# Reading a nanobody interface on thioredoxin

The starting design was a 120-residue nanobody modelled against thioredoxin from Parachlamydia acanthamoebae, with all three CDRs and one framework residue meeting the target.

Target sequence: MDKSWLFALLLLLSVNDLKAESPYQSNNFLVEEITEENFYSKTQERPTLIDFYAPWCGSCIIFEPTFVKIAQEMRERVIFYKVNIDTSWNLLEQYEIVSIPTLIFFKDGREINRHEGELPENSLKAFIYSNL

Starting nanobody: QVQLQESGGGLVQPGGSLRLSCTASESTFNILSMGWYRQISGKERELVARISINIPLTDYSDSVKGRFTITRDNTKNTVYLQMNSLKRGDTAVYYCNALKFVGNRLDYIWGQGTQVTVSS

Computed backbone of the complex, before any changes:
């Protein structure tokens, strides 16, 4: 399998994870960071999951790959955003964020449920499905 | 345990100025932001100004924009609030606040408060 790397190293890019090597990659999916200015408009239209995080937070850093992976997989069902607590102090107060990472699920602009702490992939999926 | 020591309050005439200081008892190592809230008699405590310890970011309530300036000196673990063009409506107890991060938890730490009175 991996020995295809003599050559496959050159061009192995695919949605099935083999081709993550170069300028275009499916694993380059990025979760949009939103701010206090656009938070309301971004949470109105579709079911939305928001990761309240900070770039210096170890647990947040470890969790991010899982969050991004699931965001890509479930993008047809749920929109994923992140909020940096360093720059979103009014949101911290409004949603009473007392730990990071904190995940909040929104429908129609209203908080439906939340989870404090990172989640393994299967638990993150379960959390999302239970709130759809 | 971080403690916040405030100073600089007092009595001043309308149009006057005061400078508040708030010093953290320890290094600002785990402090994310410091700032000032005030409690006007009979009202809830409200934001005045806050400043990030680590990035160039400040936040002001609309009622003080253009009149108050918050600054920091990390080498002294201190933030300052320069209050200019003071109005009678600025009369309040001013509380220093710090947002601290420990073990994935966010804690708000409060000072004892200092009285600012704007009166002729």
């Amino acid at each position: 399998m991996d020995k295809s790397w003599l050559f496959a190293l050159l061009l192995l890019l695919s949605v099935n994870d083999l081709k993550a090597e170069s300028p275009y990659q499916s694993n380059n999916f990025l979760v949009e960071e939103i701010t206090e200015e656009n938070f309301y408009s971004k949470t109105q239209e579709r079911p939305t999951l928001i990761d309240f995080y900070a770039p210096w937070c170890g647990s947040c850093i470890i969790f991010e790959p899982t969050f991004v992976k699931i965001a890509q997989e479930m993008r047809e069902r749920v929109i994923f955003y992140k909020v940096n607590i360093d720059t979103s102090w009014n949101l911290l107060e409004q949603y009473e964020i007392v730990s990071i990472p904190t995940l909040i699920f929104f429908k129609d602009g209203r908080e439906i449920n939340r989870h404090e702490g990172e989640l393994p992939e299967n638990s993150l999926k379960a959390f999302i499905y239970s709130n759809l | 345990q971080v403690q916040l020591q405030e100073s600089g309050g007092g009595l001043v005439q309308p149009g006057g100025s005061l400078r508040l200081s708030c010093t953290a008892s320890e290094s600002t190592f785990n402090i994310l932001s410091m700032g000032w809230y005030r409690q006007i008699s009979g009202k809830e405590r409200e934001l005045v100004a806050r400043i990030s310890i680590n990035i160039p970011l400040t936040d002001y309530s609309d009622s003080v924009k253009g009149r108050f300036t918050i600054t920091r000196d990390n080498t002294k673990n201190t933030v300052y609030l320069q209050m200019n063009s003071l109005k009678r409506g600025d009369t309040a107890v001013y509380y220093c606040n710090a947002l601290k991060f420990v073990g994935n938890r966010l804690d708000y730490i409060w000072g004892q408060g200092t009285q600012v009175t704007v009166s002729s």

Residues were numbered sequentially along each chain, not by an antibody scheme. All structures and effects on binding were computed rather than measured, resting on a structure prediction model's judgment of the interface.

The binder's Ser33 in CDR1 and Arg50, Ser52, Leu57 and Asp59 in CDR2 surrounded Trp89 on a target helix. Binder Arg50 also reached target Asn90 and Glu93, and framework Tyr37 hydrogen-bonded to that glutamate. Binder Leu32 and Phe101 lay against Trp56 in a target loop. In CDR3, Asn104 and Leu106 made backbone hydrogen bonds with target Ile100 and Val98, respectively.

Each variant was built on, and compared with, the best design so far, called the baseline.

## Along the target helix

Y108K, in CDR3, lowered predicted affinity. The tyrosine had only grazed target Leu92 and Glu93, and the lysine found no lasting partner. Binder Phe101 gained contact with target Ile85, but binder Leu106 lost its packing against Ile85 and Ile97, so the cost may have come from a shift in the loop.

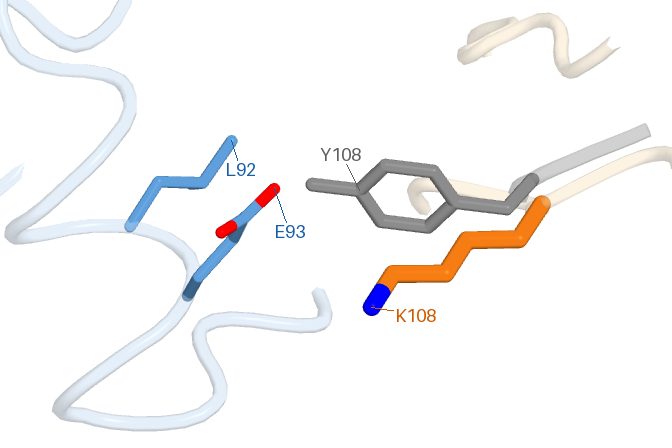
Y108K beside target Leu92 and Glu93, with the old side chain gray, the new one orange and target residues blue. Only one of the repeated predictions is pictured each time, with dashes for its possible hydrogen bonds; a bond that most other predictions lack is treated as absent in the text.

With R50N, in CDR2, the design was far less likely to bind, by the model. Arginine had lain against target Trp89, hydrogen-bonded to Asn90 and formed a salt bridge with Glu93. Short, neutral asparagine presumably could not do all three, although the variant could not be placed reliably enough to inspect.

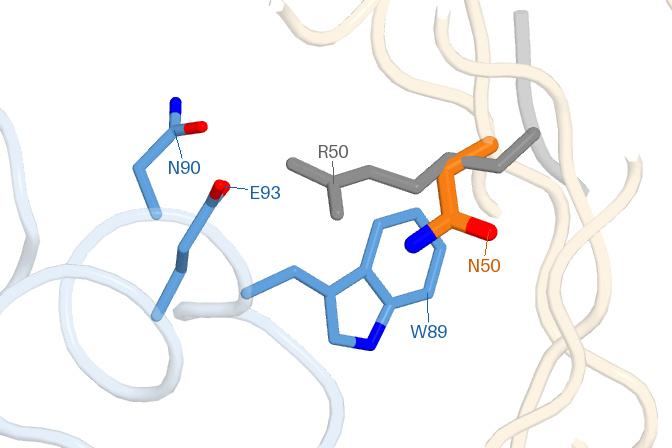
R50N with target Trp89, Asn90 and Glu93.

## Around target Trp56

I51L/F101I left predicted affinity about the same, and the starting design remained the baseline. Either residue at CDR2 position 51 only brushed target Trp89. In CDR3, isoleucine kept the phenylalanine's contacts with target Trp56 and Ile100, suggesting that an aromatic ring was dispensable there.

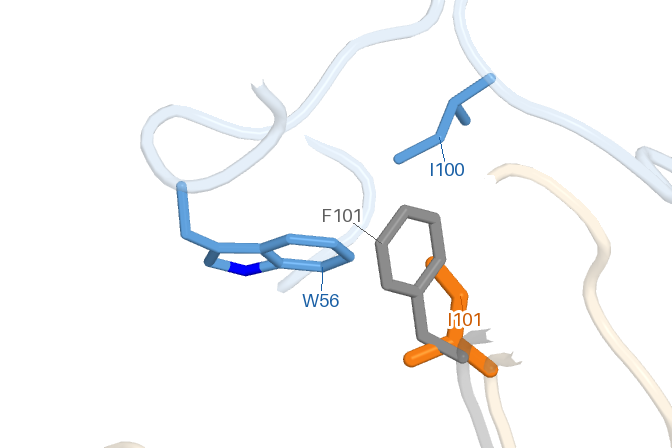
F101I with target Trp56 and Ile100.

The calculation favored L32I/K100D, which became the baseline. Isoleucine in CDR1 rested on target Trp56 as leucine had, while neither lysine nor aspartate at CDR3 position 100 held a steady target contact. The contacts did not explain the gain, and neither substitution could be credited alone.

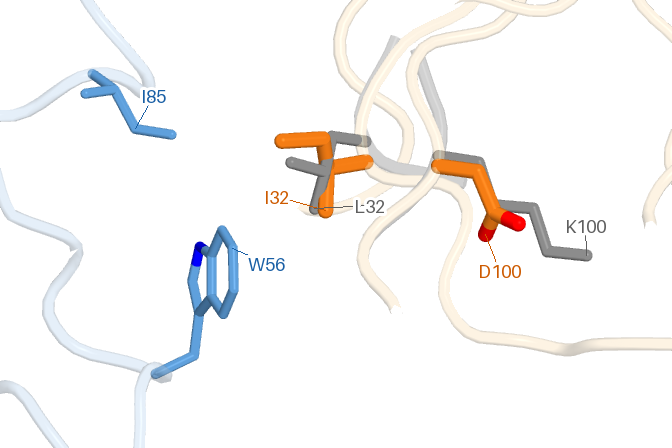
L32I/K100D with target Trp56 and Ile85.

Predicted affinity fell sharply with I32Y. Tyrosine kept the contact with target Trp56 and added packing and hydrogen bonds with Ile85, Asp86 and Trp89, while binder Leu106 lost touch with Ile85. The larger ring may have crowded the site: a longer list of contacts need not mean a better fit.

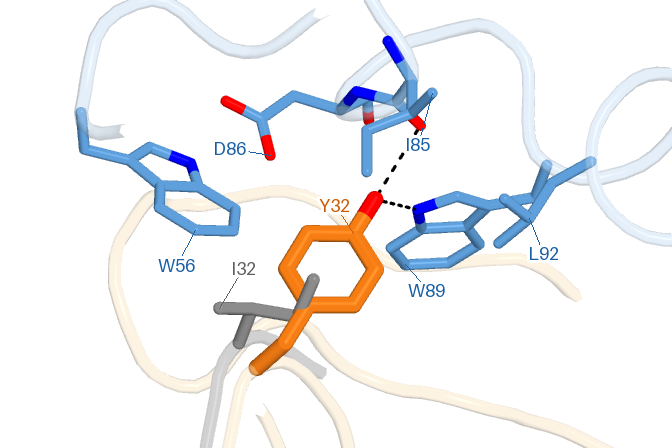
I32Y among target Trp56, Ile85, Asp86, Trp89 and Leu92.

## Target Trp89, Glu93 and the CDR3 edge

R50H/F101V was disfavored by the calculation. Histidine still touched target Trp89 but lost the hydrogen bond to Asn90 and the salt bridge to Glu93; valine kept target Trp56 but not Ile100. Binder Ser52, Leu57 and Asp59 all came away from Trp89, although Tyr37 and Ser52 made new contacts. The disruption in CDR2 pointed to the histidine, without isolating it.

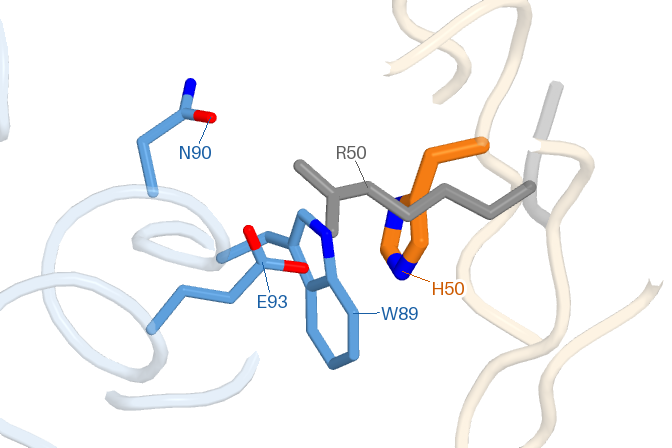
R50H with target Trp89, Asn90 and Glu93.

R50E/R105K made binding much less likely, by the model. No reliable arrangement emerged. In the baseline, binder Arg50 and Arg105 had formed salt bridges with target Glu93 and Glu116, respectively. Lysine preserved the positive charge, whereas glutamate at position 50 would have faced another acid, making repulsion a plausible cause.

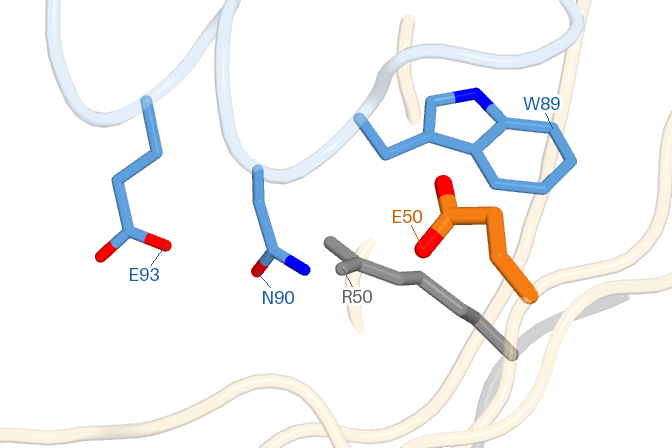
R50E with target Trp89, Asn90 and Glu93.

S33Y raised predicted affinity and joined L32I/K100D in the baseline. Both side chains touched target Trp89, but the tyrosine ring probably offered the indole a broader surface. Binder Tyr108 also gained a hydrogen bond to the backbone of target Ile97, so some of the benefit may have been indirect.

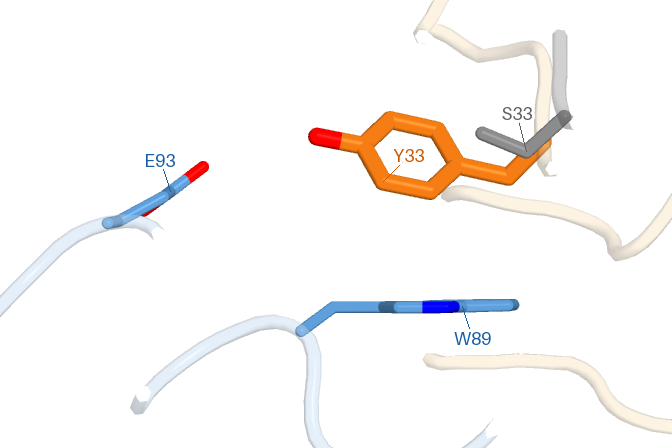
S33Y with target Trp89 and Glu93.

The calculation was essentially indifferent to R105Q, which was not kept. In this baseline the CDR3 arginine only skimmed target Val98 and Ser99, and glutamine did likewise, suggesting that the charge mattered little.

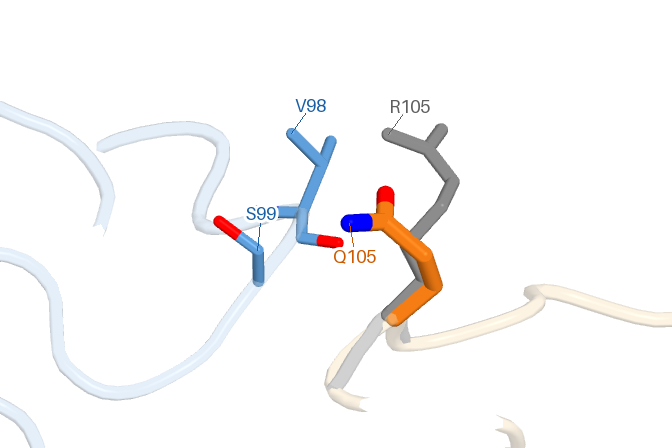
R105Q beside target Val98 and Ser99.

S52P brought a large fall in predicted affinity. Proline still met target Trp89, but binder Leu57 no longer did. Because proline restricts the backbone and lacks an amide hydrogen, it may have distorted CDR2.

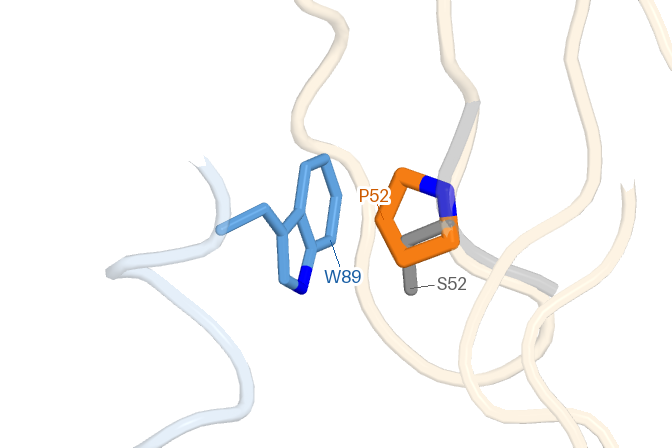
S52P with target Trp89.

After Y33R, predicted affinity was little changed, and tyrosine stayed in the baseline. Arginine retained contact with target Trp89 and added a salt bridge to Glu93. However, the hydrogen bonds from binder Tyr37 to target Glu93 and from binder Tyr108 to target Ile97 disappeared, perhaps cancelling the gain.

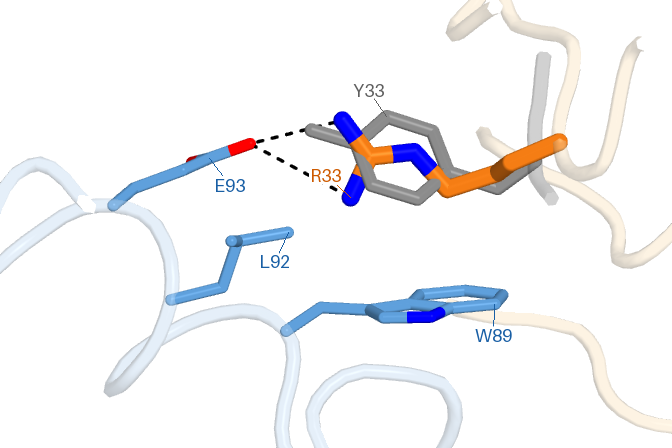
Y33R with target Trp89, Leu92 and Glu93.

S52W/F101V was strongly disfavored by the calculation. Serine had sat against target Trp89, and phenylalanine against target Trp56, Cys57 and Ile100; the variant gave no trustworthy structure for comparison. A likely explanation was that tryptophan could not fit the space serine had occupied, though the two substitutions came together.

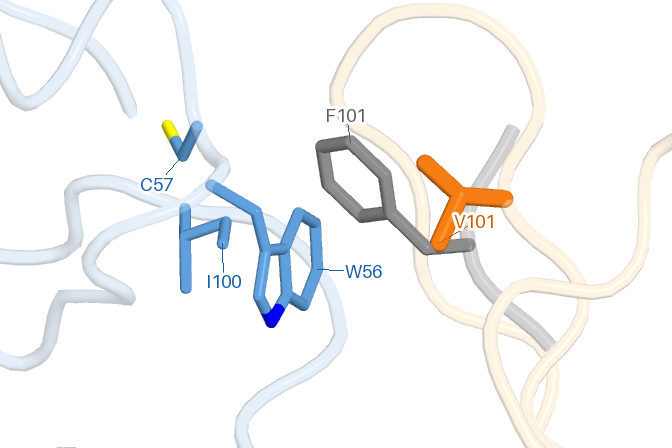
F101V, from S52W/F101V, with target Trp56, Cys57 and Ile100.

The model rated Y33I/R105M less likely to bind. Isoleucine still touched target Trp89, and methionine settled more closely against target Val98 and Ser99 than arginine had. Branched isoleucine may have covered the indole less well than the flat groups of tyrosine or arginine, but the contacts did not settle the cause.

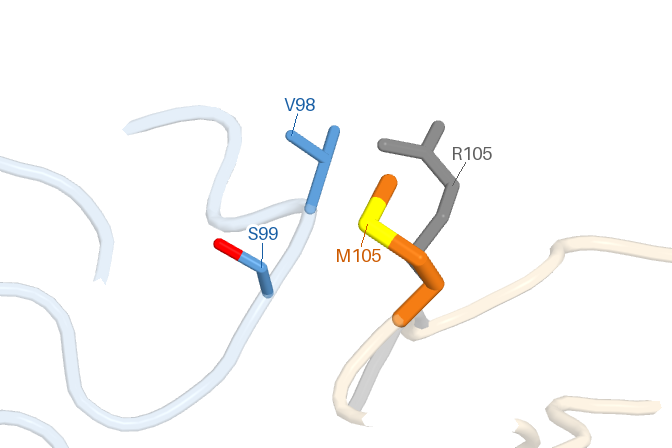
R105M with target Val98 and Ser99.

Predicted affinity dropped steeply with S52D/L57I. Aspartate remained against target Trp89 but brought a negative charge close to target Asp86. Isoleucine hardly reached target Thr87 and Trp89, where leucine had packed. Repulsion, looser packing or both could have been responsible.

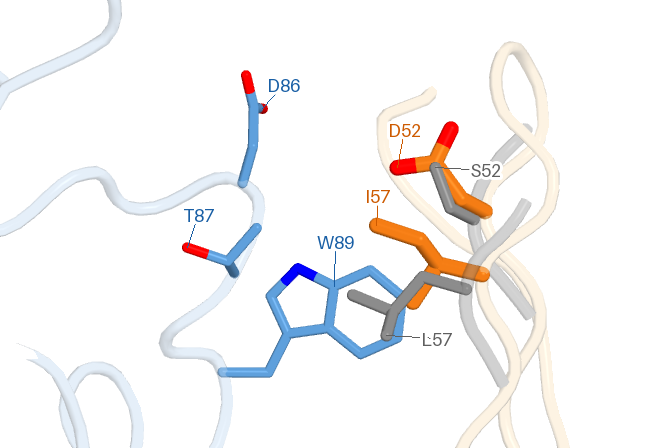
S52D/L57I with target Asp86, Thr87 and Trp89.

## Across the two target tryptophans

F101Y made no appreciable difference to predicted affinity and was not carried forward. Tyrosine kept the contacts with target Trp56 and Ile100 but lost Cys57, and its hydroxyl gained no hydrogen bond to the target.

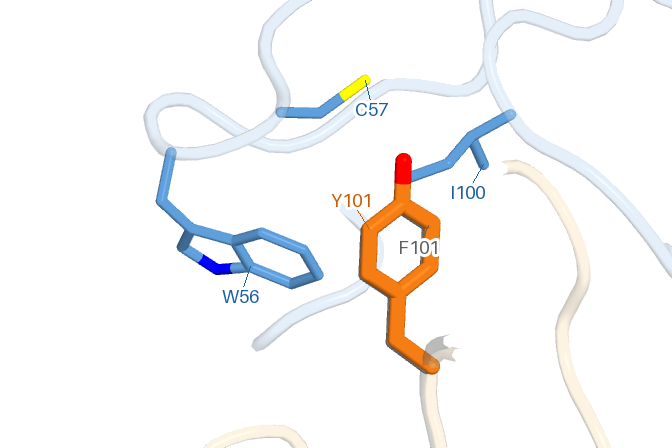
F101Y with target Trp56, Cys57 and Ile100.

Y33M/S52F was far less likely to bind, by the model. Methionine held no steady target contact, and phenylalanine met target Trp56 instead of Trp89. Binder Leu57 and Asp59 also lost Trp89, and Arg50 lost its hydrogen bond to target Asn90, although binder Leu106 gained target Ser99. Bulk at position 52 may have pushed CDR2 off the helix.

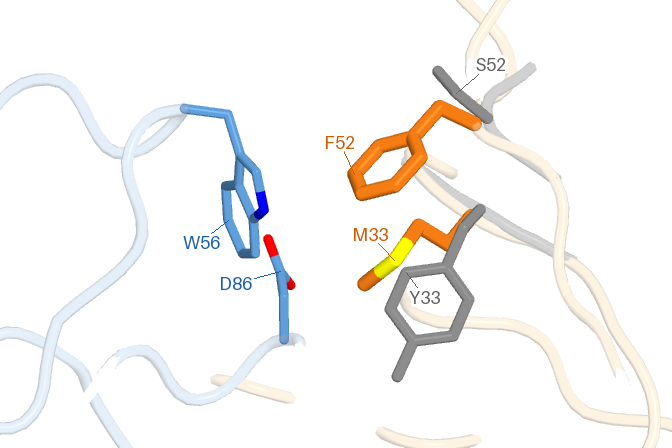
Y33M/S52F with target Trp56 and Asp86, the old binder laid onto the new pose.

F101V on its own raised predicted affinity and entered the baseline. Valine kept target Trp56 while giving up Cys57 and Ile100, and binder Leu106 gained packing against target Ser99 and Ile100. The smaller side chain may have let CDR3 settle closer. This suggested that the earlier losses with F101V came from its partners, R50H and S52W, though the R50H pair had a different baseline.

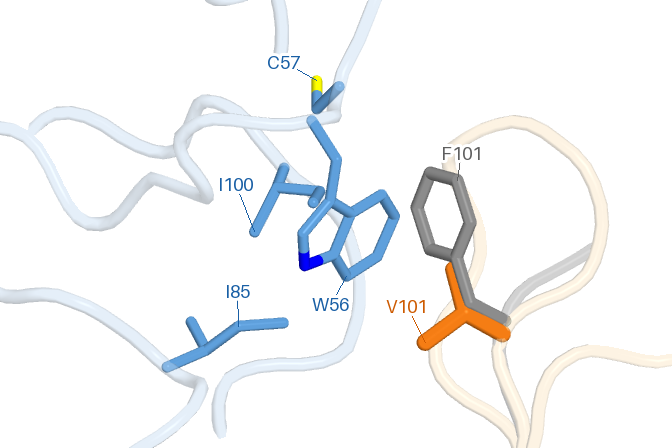
F101V with target Trp56, Cys57, Ile85 and Ile100.

## The complete interface

The best design overall carried L32I/S33Y/K100D/F101V. The calculation favored it greatly over the start, and its interface was predicted with confidence.

Final nanobody: QVQLQESGGGLVQPGGSLRLSCTASESTFNIIYMGWYRQISGKERELVARISINIPLTDYSDSVKGRFTITRDNTKNTVYLQMNSLKRGDTAVYYCNALDVVGNRLDYIWGQGTQVTVSS

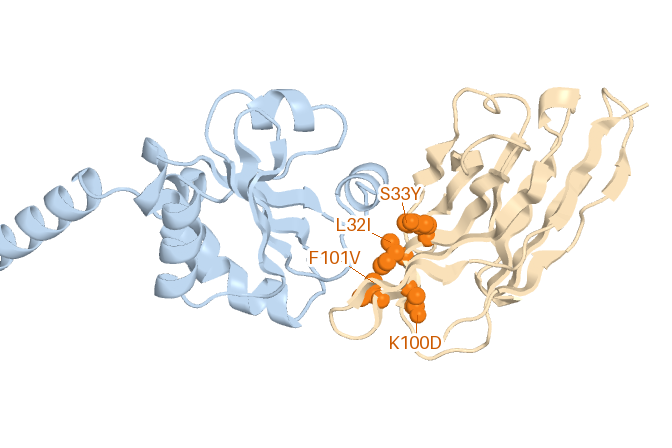
The final complex, with the target pale blue, the binder pale orange and the L32I/S33Y/K100D/F101V side chains as orange spheres.

The predictions favored a binder that enclosed target Trp89 and paired with Glu93. That meant long, positive Arg50, small, neutral Ser52, and tyrosine at position 33, where arginine did about as well, supported by Tyr37, Leu57 and Asp59.

Against target Trp56, they favored compact hydrophobic side chains: Val101, and Ile32, which was introduced together with Asp100. Along target residues 97 to 100, binder Asn104, Leu106 and Tyr108 hydrogen-bonded to the backbone, with Leu106 also supplying hydrophobic packing. Binder position 105 tolerated glutamine.

The changes to avoid, by these predictions, were replacing Arg50 with a shorter or acidic residue, putting proline, an acid or an aromatic ring at position 52, and placing tyrosine at 32 or lysine at 108, though several of these were seen only in paired substitutions.